The target is a pectinesterase inhibitor domain-containing protein from Nepetoideae.

Target sequence: MIFIVAILAITIPNSTCHRRRSRRSDFSDTHDTEQNFRDLCSRTDRSDVCLNILKSELHRFDNSDNRDIIDSVIDLATDKSKVIGDQLDQWFRDSNDDNLKEKYHSCSNNYNDVERNLQEMHRNLDSDDYRRISDQIDDAEERLDECKREFGSNSFDPGHVGDRNNELKLYLDMVRAASDHL

Starting minibinder sequence: SAFEAFRDELRKVYENFDPKKLPAQKPYVTYYLEMGEDIIKMDPDLRANPDVNKLDKKIKEVLKNISKYTAEELKEKLKELVEMMDKILAQ

The predicted pose of the binder on its target:
Amino acid sequence: MIFIVAILAITIPNSTCHRRRSRRSDFSDTHDTEQNFRDLCSRTDRSDVCLNILKSELHRFDNSDNRDIIDSVIDLATDKSKVIGDQLDQWFRDSNDDNLKEKYHSCSNNYNDVERNLQEMHRNLDSDDYRRISDQIDDAEERLDECKREFGSNSFDPGHVGDRNNELKLYLDMVRAASDHL
Amino acid sequence: SAFEAFRDELRKVYENFDPKKLPAQKPYVTYYLEMGEDIIKMDPDLRANPDVNKLDKKIKEVLKNISKYTAEELKEKLKELVEMMDKILAQ
Repeated sequence: MIFIVAILAITIPNSTCHRRRSRRSDFSDTHDTEQNFRDLCSRTDRSDVCLNILKSELHRFDNSDNRDIIDSVIDLATDKSKVIGDQLDQWFRDSNDDNLKEKYHSCSNNYNDVERNLQEMHRNLDSDDYRRISDQIDDAEERLDECKREFGSNSFDPGHVGDRNNELKLYLDMVRAASDHL
Repeated sequence: SAFEAFRDELRKVYENFDPKKLPAQKPYVTYYLEMGEDIIKMDPDLRANPDVNKLDKKIKEVLKNISKYTAEELKEKLKELVEMMDKILAQ
């Protein structure tokens, strides 16, 4: 039980990608940034987990602009998707259980599609194409649902792929919540 | 504490280690080690402890190399990790 809380509350991507953006304005109240995180996270299904992620990953951003927040969340989601996809591919190669191997392969392919959608979202953000971003989120969620069907509630899931799917869905939910204000 | 629970779960994996189940045990260990990294990352008192810093380096080494371990190598790494965590908790 303690692990479940720790996983959900403090599970953070181990990405080392540092995306540094030029400041757009020197004046930005730090209290406004935190309030923007709370406002965004209130529109997600798991607002406390959302806030923990934003504070731990984006604490260096002095940023109240929703566009910068959505750009950063897309980067976080992309990094998370890449990590999970790489793990699934490795477990596919390592597994001797044909059934589990097939499930890892299917999920790895789905995560490749999720990553591709996320990588292209920056272009759609640059062109203010928020409908396309919403469609890409929907498509990514469908890919995760396909992987979820491989690891249903009673499935043998030693890598906790189900939990990893839920983590990435939260990142997609955060992208949607941020884009709704643009 | 979250660190104590992390040690307890890893000890269970070590005590129930089955070399015949190696392909399933590697993803399982990976998940718990990633959780341990998050616990350490979020706790300044743990990050300030030199023995925890040594543990963190060993966890990262295991995560990097786990796909290549034999069953004997993985069991030995689990033993080392549990012993390091026991020492930290005895402080």

Every structure and binding outcome here is a computed prediction, with no laboratory measurement behind it.

## Variant 1: Tyr31Ala

What happens when Tyr31, in the binder's second helix, becomes alanine? Computed binding falls far below that of the starting design, which remains the running best. The tyrosine rests against target His160 and hydrogen-bonds to target Asp163. Alanine has neither ring nor hydroxyl, which probably explains why no reliable bound arrangement emerges.

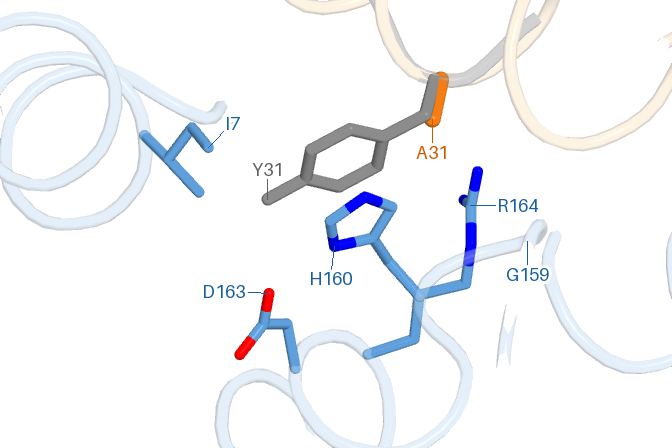
Tyr31Ala is laid onto the earlier pose, with the old side chain gray, the new one orange and target residues, including His160 and Asp163, blue. The close-ups each come from a single predicted structure, whose polar contacts are dashed; only those that persist from model to model count as bonds in the text.

## Variant 2: Pro27Val and Met42Tyr

How does the binder fare with both Pro27Val and Met42Tyr in helix 2? The predicted effect is strongly negative, so the starting design stays. Pro27 normally lies against target Trp91, and Met42 against target Ser56, but this variant cannot be placed with confidence. Either new shape might spoil the fit, and the pair does not reveal which.

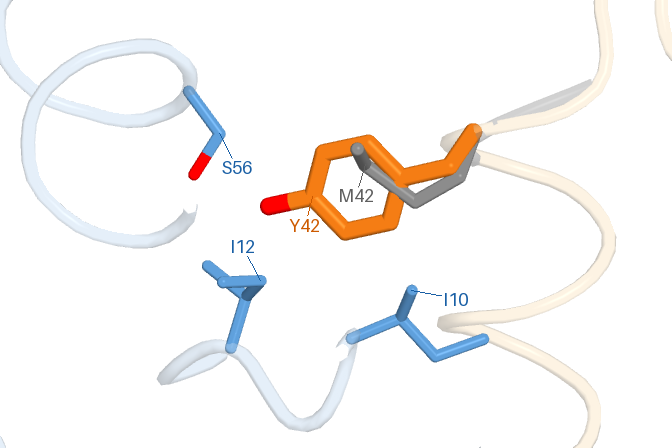
Met42Tyr is overlaid on the earlier pose near target Ile10, Ile12 and Ser56.

## Variant 3: Ser67Thr

What does Ser67Thr do in the binder's fourth helix? It is expected to hurt badly and is dropped. Serine sits against target Gln90, while the threonine variant has no dependable placement. Threonine keeps the hydroxyl, so its extra methyl branch may crowd the site or suit the helix less well.

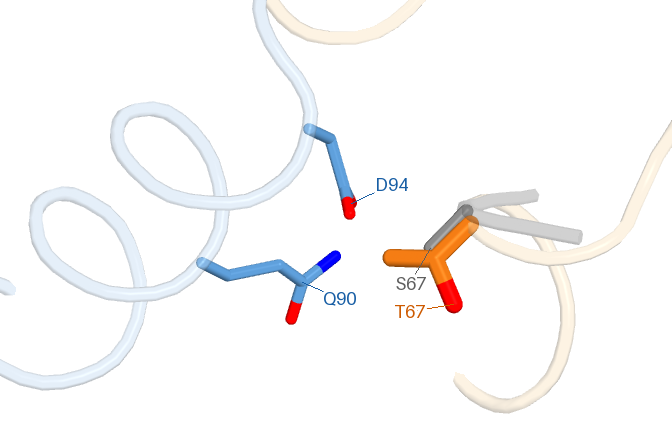
Ser67Thr is shown beside target Gln90 and Asp94.

## Variant 4: Met35Val

What follows from Met35Val, which puts a shorter, branched side chain in helix 2? Computed binding goes up, and this variant becomes the running best. Methionine touches target Phe3 and Ile7, whereas valine meets target Ile4; binder Glu9 also loses contact with target Phe3. The compact valine may fit this hydrophobic stretch with less flexibility to give up.

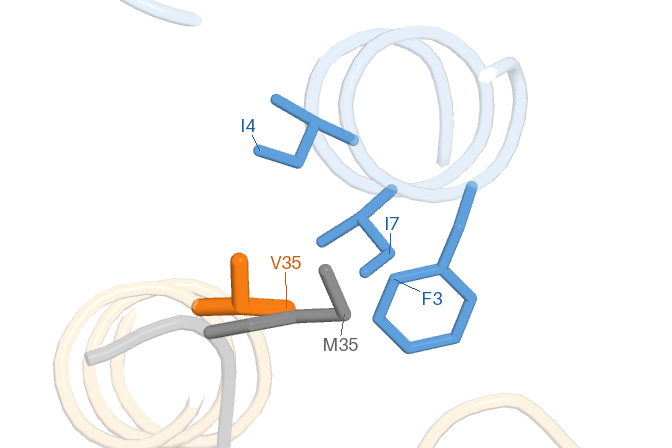
Met35Val appears with target Phe3, Ile4 and Ile7.

## Variant 5: Asp38Glu

With Val35 in place, does lengthening a helix 2 acid through Asp38Glu matter? The modelled interaction stays about the same, and the change is not kept. Aspartate touches target Leu8 and lies near the like charge of target Glu167. Glutamate has no lasting contact, and binder Val35 loses target Ile4. Reduced repulsion may offset the lost packing.

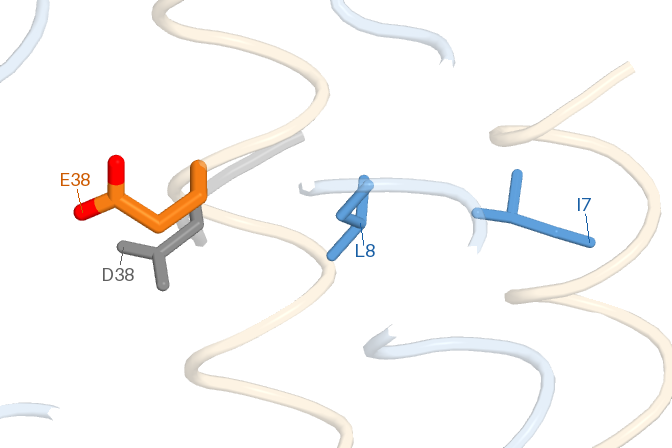
Asp38Glu is drawn near target Ile7 and Leu8.

## Variant 6: Tyr31Ala

How does Tyr31Ala behave in a binder that carries Val35? It is again predicted to be very harmful, and Tyr31 stays. Without the ring against target His160 and the hydrogen bond to target Asp163, no convincing complex forms in the model. Both backgrounds appear to depend on this tyrosine.

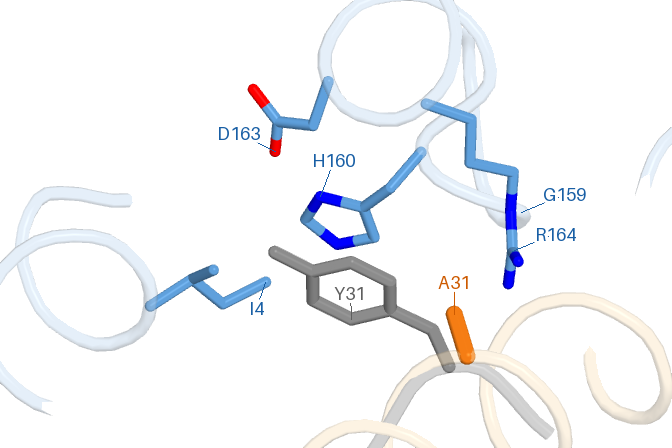
Tyr31Ala is superimposed on the earlier pose among target Ile4, His160 and Asp163.

## Variant 7: Ser67Tyr

What about an aromatic ring in helix 4, through Ser67Tyr? The modelled interaction gets weaker, so the running best keeps serine. Tyrosine touches target Gln90 just as serine does, and the contacts alone do not explain the decline. Taken with threonine, it suggests that a small side chain suits this position.

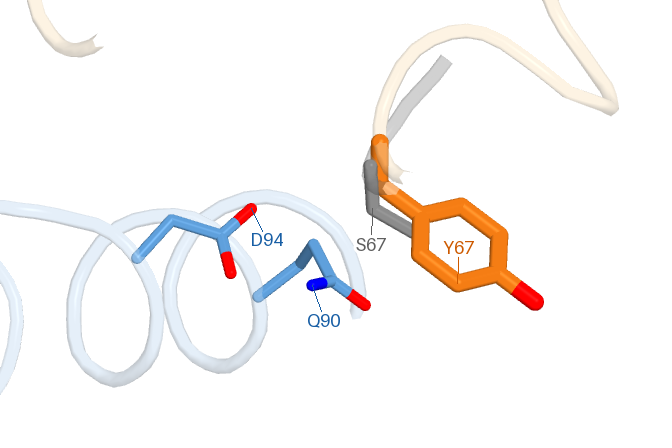
Ser67Tyr is shown with target Gln90 and Asp94.

## Variant 8: Glu34Ala

What does removing a helix 2 charge with Glu34Ala do? Computed binding drops steeply, and the change is discarded. Glutamate hydrogen-bonds to target Gln87 and forms a salt bridge with target Arg164. Alanine's methyl group can do neither, a likely reason that the binder's position becomes uncertain.

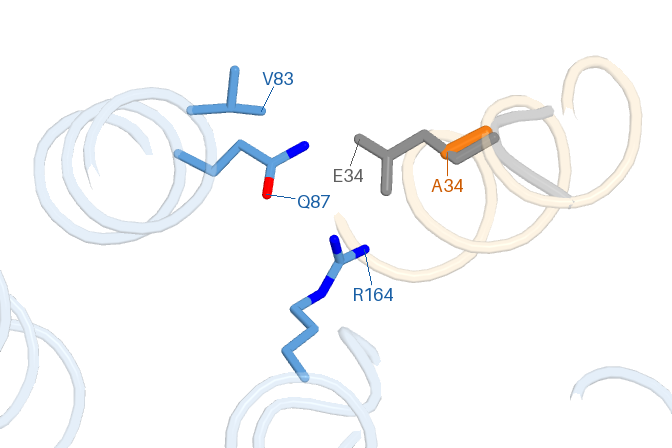
Glu34Ala is laid onto the earlier pose beside target Val83, Gln87 and Arg164.

## Variant 9: Asp43Lys

How does a charge reversal in a binder loop, Asp43Lys, play out? It is predicted to be harmless but offers no clear gain, leaving the running best unchanged. The binder shifts on the target, yet neither side chain holds a steady contact. With no partner across the interface, the sign of this charge seems to matter little.

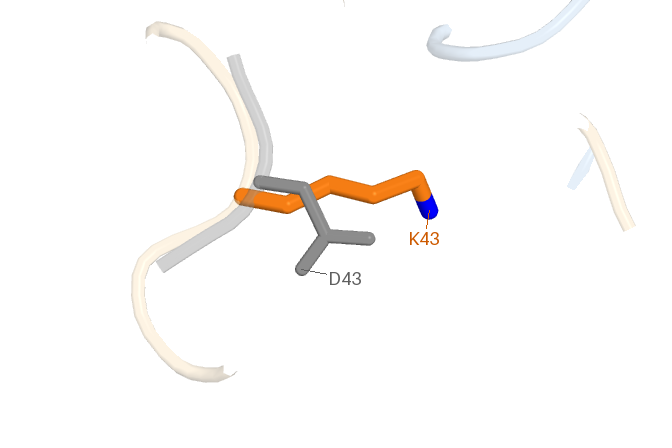
Asp43Lys is shown with no target residue close enough to draw.

## Variant 10: Pro23Arg and Glu34Asp

What comes of pairing Pro23Arg with Glu34Asp in helix 2? Together they are expected to hurt severely, and neither is carried forward. Pro23 only grazes target Asp94, Ser95 and Asn96, while Glu34 engages target Gln87 and Arg164. The variant yields no trustworthy placement, and this result alone cannot separate the bulky arginine from the shortened acid.

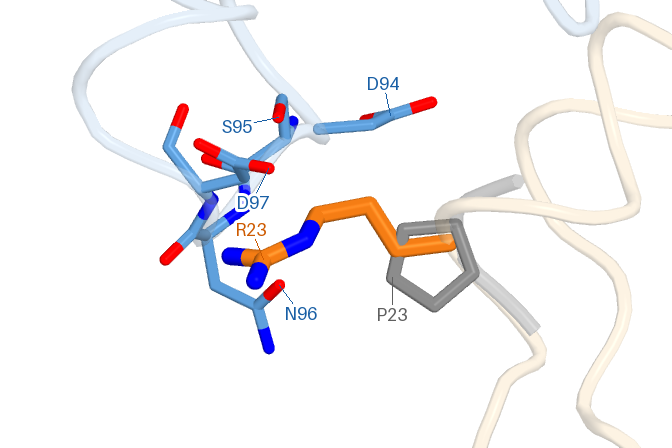
Pro23Arg is overlaid on the earlier pose near target Asp94, Ser95, Asn96 and Asp97.

## Variant 11: Pro27Arg

How does helix 2 respond to Pro27Arg? The modelled interaction becomes much weaker, so proline stays. Its compact, nonpolar ring lies against target Trp91, a common pairing with aromatic side chains. The long, charged arginine probably cannot reproduce that fit, and the model finds no reliable way to seat the binder.

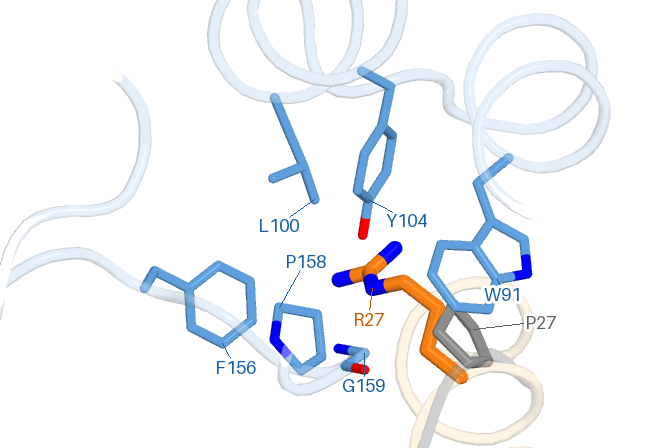
Pro27Arg is placed on the earlier pose among target Trp91, Leu100, Tyr104 and Phe156.

## Variant 12: Glu34Asp

What does Glu34Asp do by itself? Computed binding holds roughly level, and the running best keeps Glu34. Aspartate preserves the hydrogen bond to target Gln87 and the salt bridge to target Arg164. Elsewhere, binder Lys41 gains contact with target Glu57, and binder Met42 with target Ile53. Since the shorter acid is tolerated, variant 10's decline points to Pro23Arg, alone or in combination.

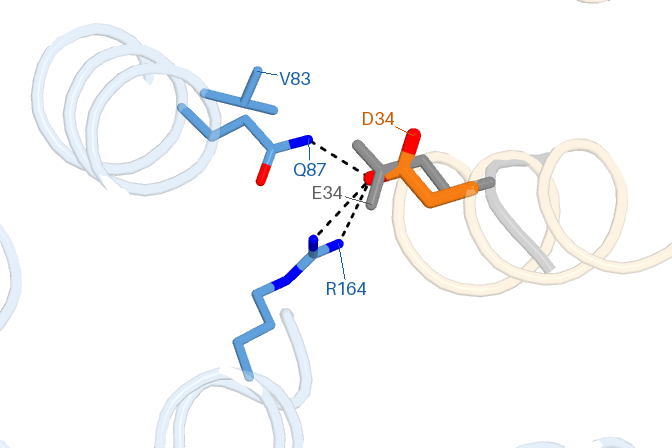
Glu34Asp appears beside target Val83, Gln87 and Arg164.

## Variant 13: Pro27Asn

And what of a small, polar side chain at binder position 27, through Pro27Asn? The predicted effect is heavily negative, and the change is set aside. Proline's packing against target Trp91 gives way to an uncertain complex. Asparagine is much smaller than arginine, so the shared problem is probably the loss of proline's nonpolar ring or backbone constraint.

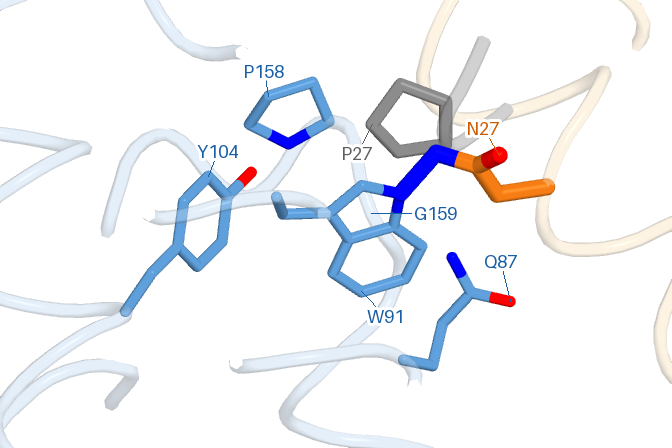
Pro27Asn is drawn with target Gln87, Trp91, Tyr104 and Pro158.

## Variant 14: Ala24Asn

What is the effect of Ala24Asn, near the beginning of helix 2? Computed binding rises sharply, giving a new running best with both Asn24 and Val35. Alanine and asparagine each lie against Phe156 and Pro158 in a target loop. The larger side chain may fill that space more fully, though the unchanged partners leave the size of the gain unexplained.

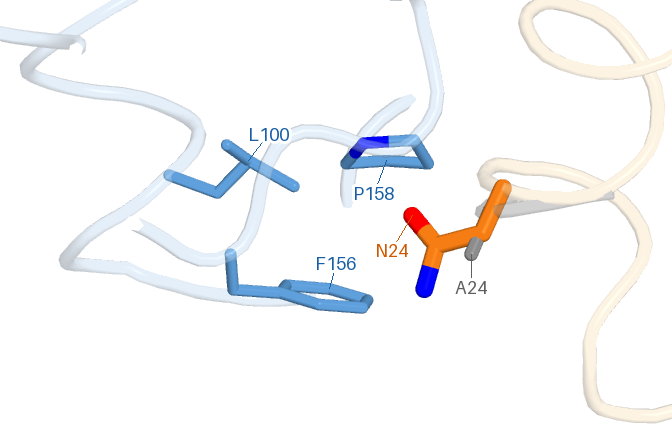
Ala24Asn is shown near target Leu100, Phe156 and Pro158.

## Variant 15: Glu34His

How does this running best take Glu34His? The change is predicted to be very harmful and is not kept. The binder adopts a different pose, in which histidine has no stable partner. Lacking a negative charge, histidine presumably cannot replace the acid that engages target Gln87 and Arg164.

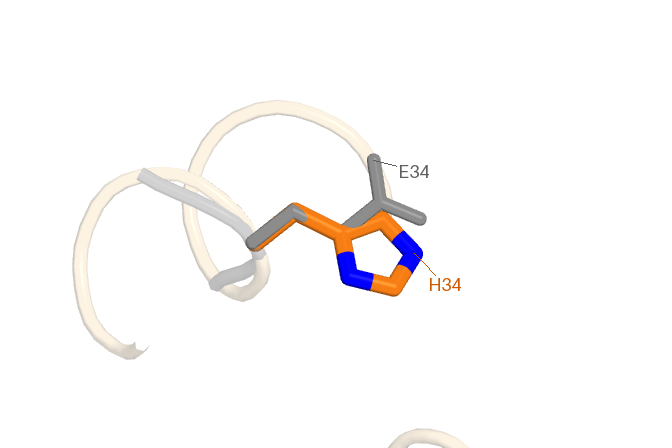
Glu34His is shown with the old binder laid onto the new pose and no target residue near enough to draw.

## Variant 16: Tyr32Leu and Lys41Met

What happens when helix 2 receives both Tyr32Leu and Lys41Met? The modelled interaction gets stronger, and both join the running best. Tyr32 touches target Phe3, whereas Leu32 has no persistent contact; Met41 lies against target Ser56, as the lysine does.

The pose shifts, bringing binder Asp38 against target Met1 and moving binder Ile39 from target Ile7 to Ile4. Binder Tyr28 loses its backbone hydrogen bond with target Pro158, and binder Tyr31 leaves target Ile4. The new packing may outweigh these losses, but neither change can be credited alone.

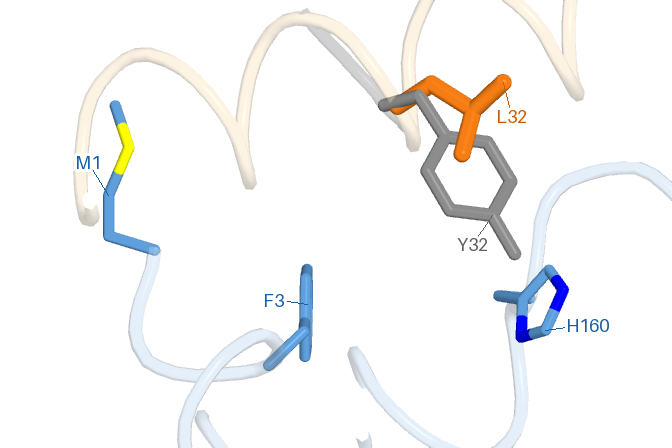
Tyr32Leu appears with target Met1, Phe3 and His160.

## Variant 17: Glu34Pro

What does Glu34Pro do in the middle of helix 2? Computed binding goes down by a wide margin, and the running best stands. The links to target Gln87 and Arg164 from this side chain vanish, and proline may also distort the helix. In the shifted pose, binder Ala5 meets target Ile7 and binder Thr30 gains a backbone hydrogen bond to target Arg164. However, binder Val35 and Ile39 lose target Ile4, and binder Asp38 loses target Met1.

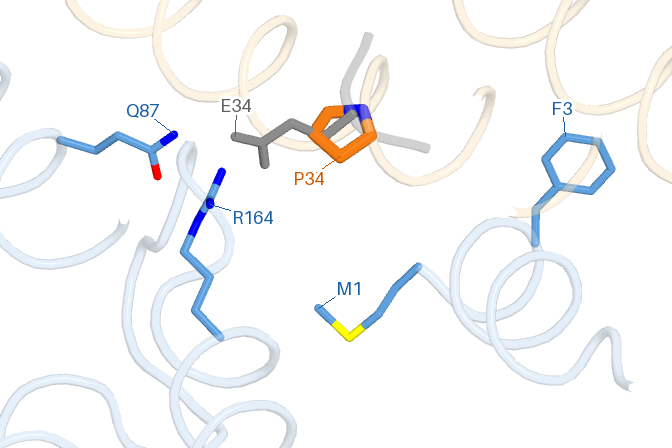
Glu34Pro is drawn with target Met1, Phe3, Gln87 and Arg164.

## The overall best

Variant 16 is the overall best, with predicted binding far above the start. It carries Ala24Asn, Tyr32Leu, Met35Val and Lys41Met, and its interface is modelled with confidence.

Final sequence: SAFEAFRDELRKVYENFDPKKLPNQKPYVTYLLEVGEDIIMMDPDLRANPDVNKLDKKIKEVLKNISKYTAEELKEKLKELVEMMDKILAQ

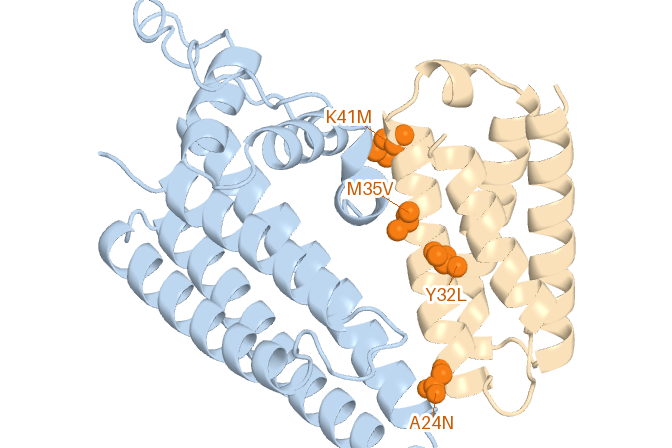
The final complex shows the target in pale blue, the binder in pale orange and the side chains that differ from the start as orange spheres.

## What this target wants

The predictions favor an interface carried mainly by the binder's second helix. They call for proline at position 27 against target Trp91, tyrosine at 31 to reach target His160 and Asp163, and an acid at 34, either glutamate or aspartate, for target Gln87 and Arg164. In the final complex, binder Tyr31 also rests against target Phe3 and Ile7.

Around that core, they prefer asparagine to alanine at binder position 24, beside target Phe156 and Pro158, and valine to methionine at 35, beside target Ile4. Binder Leu32 and Met41 are favored as a pair, and the small Ser67 suits target Gln90.

The predictions argue against trimming binder Tyr31 to alanine, replacing Pro27, removing the acid at 34 or enlarging Ser67, and, less directly, against arginine at 23.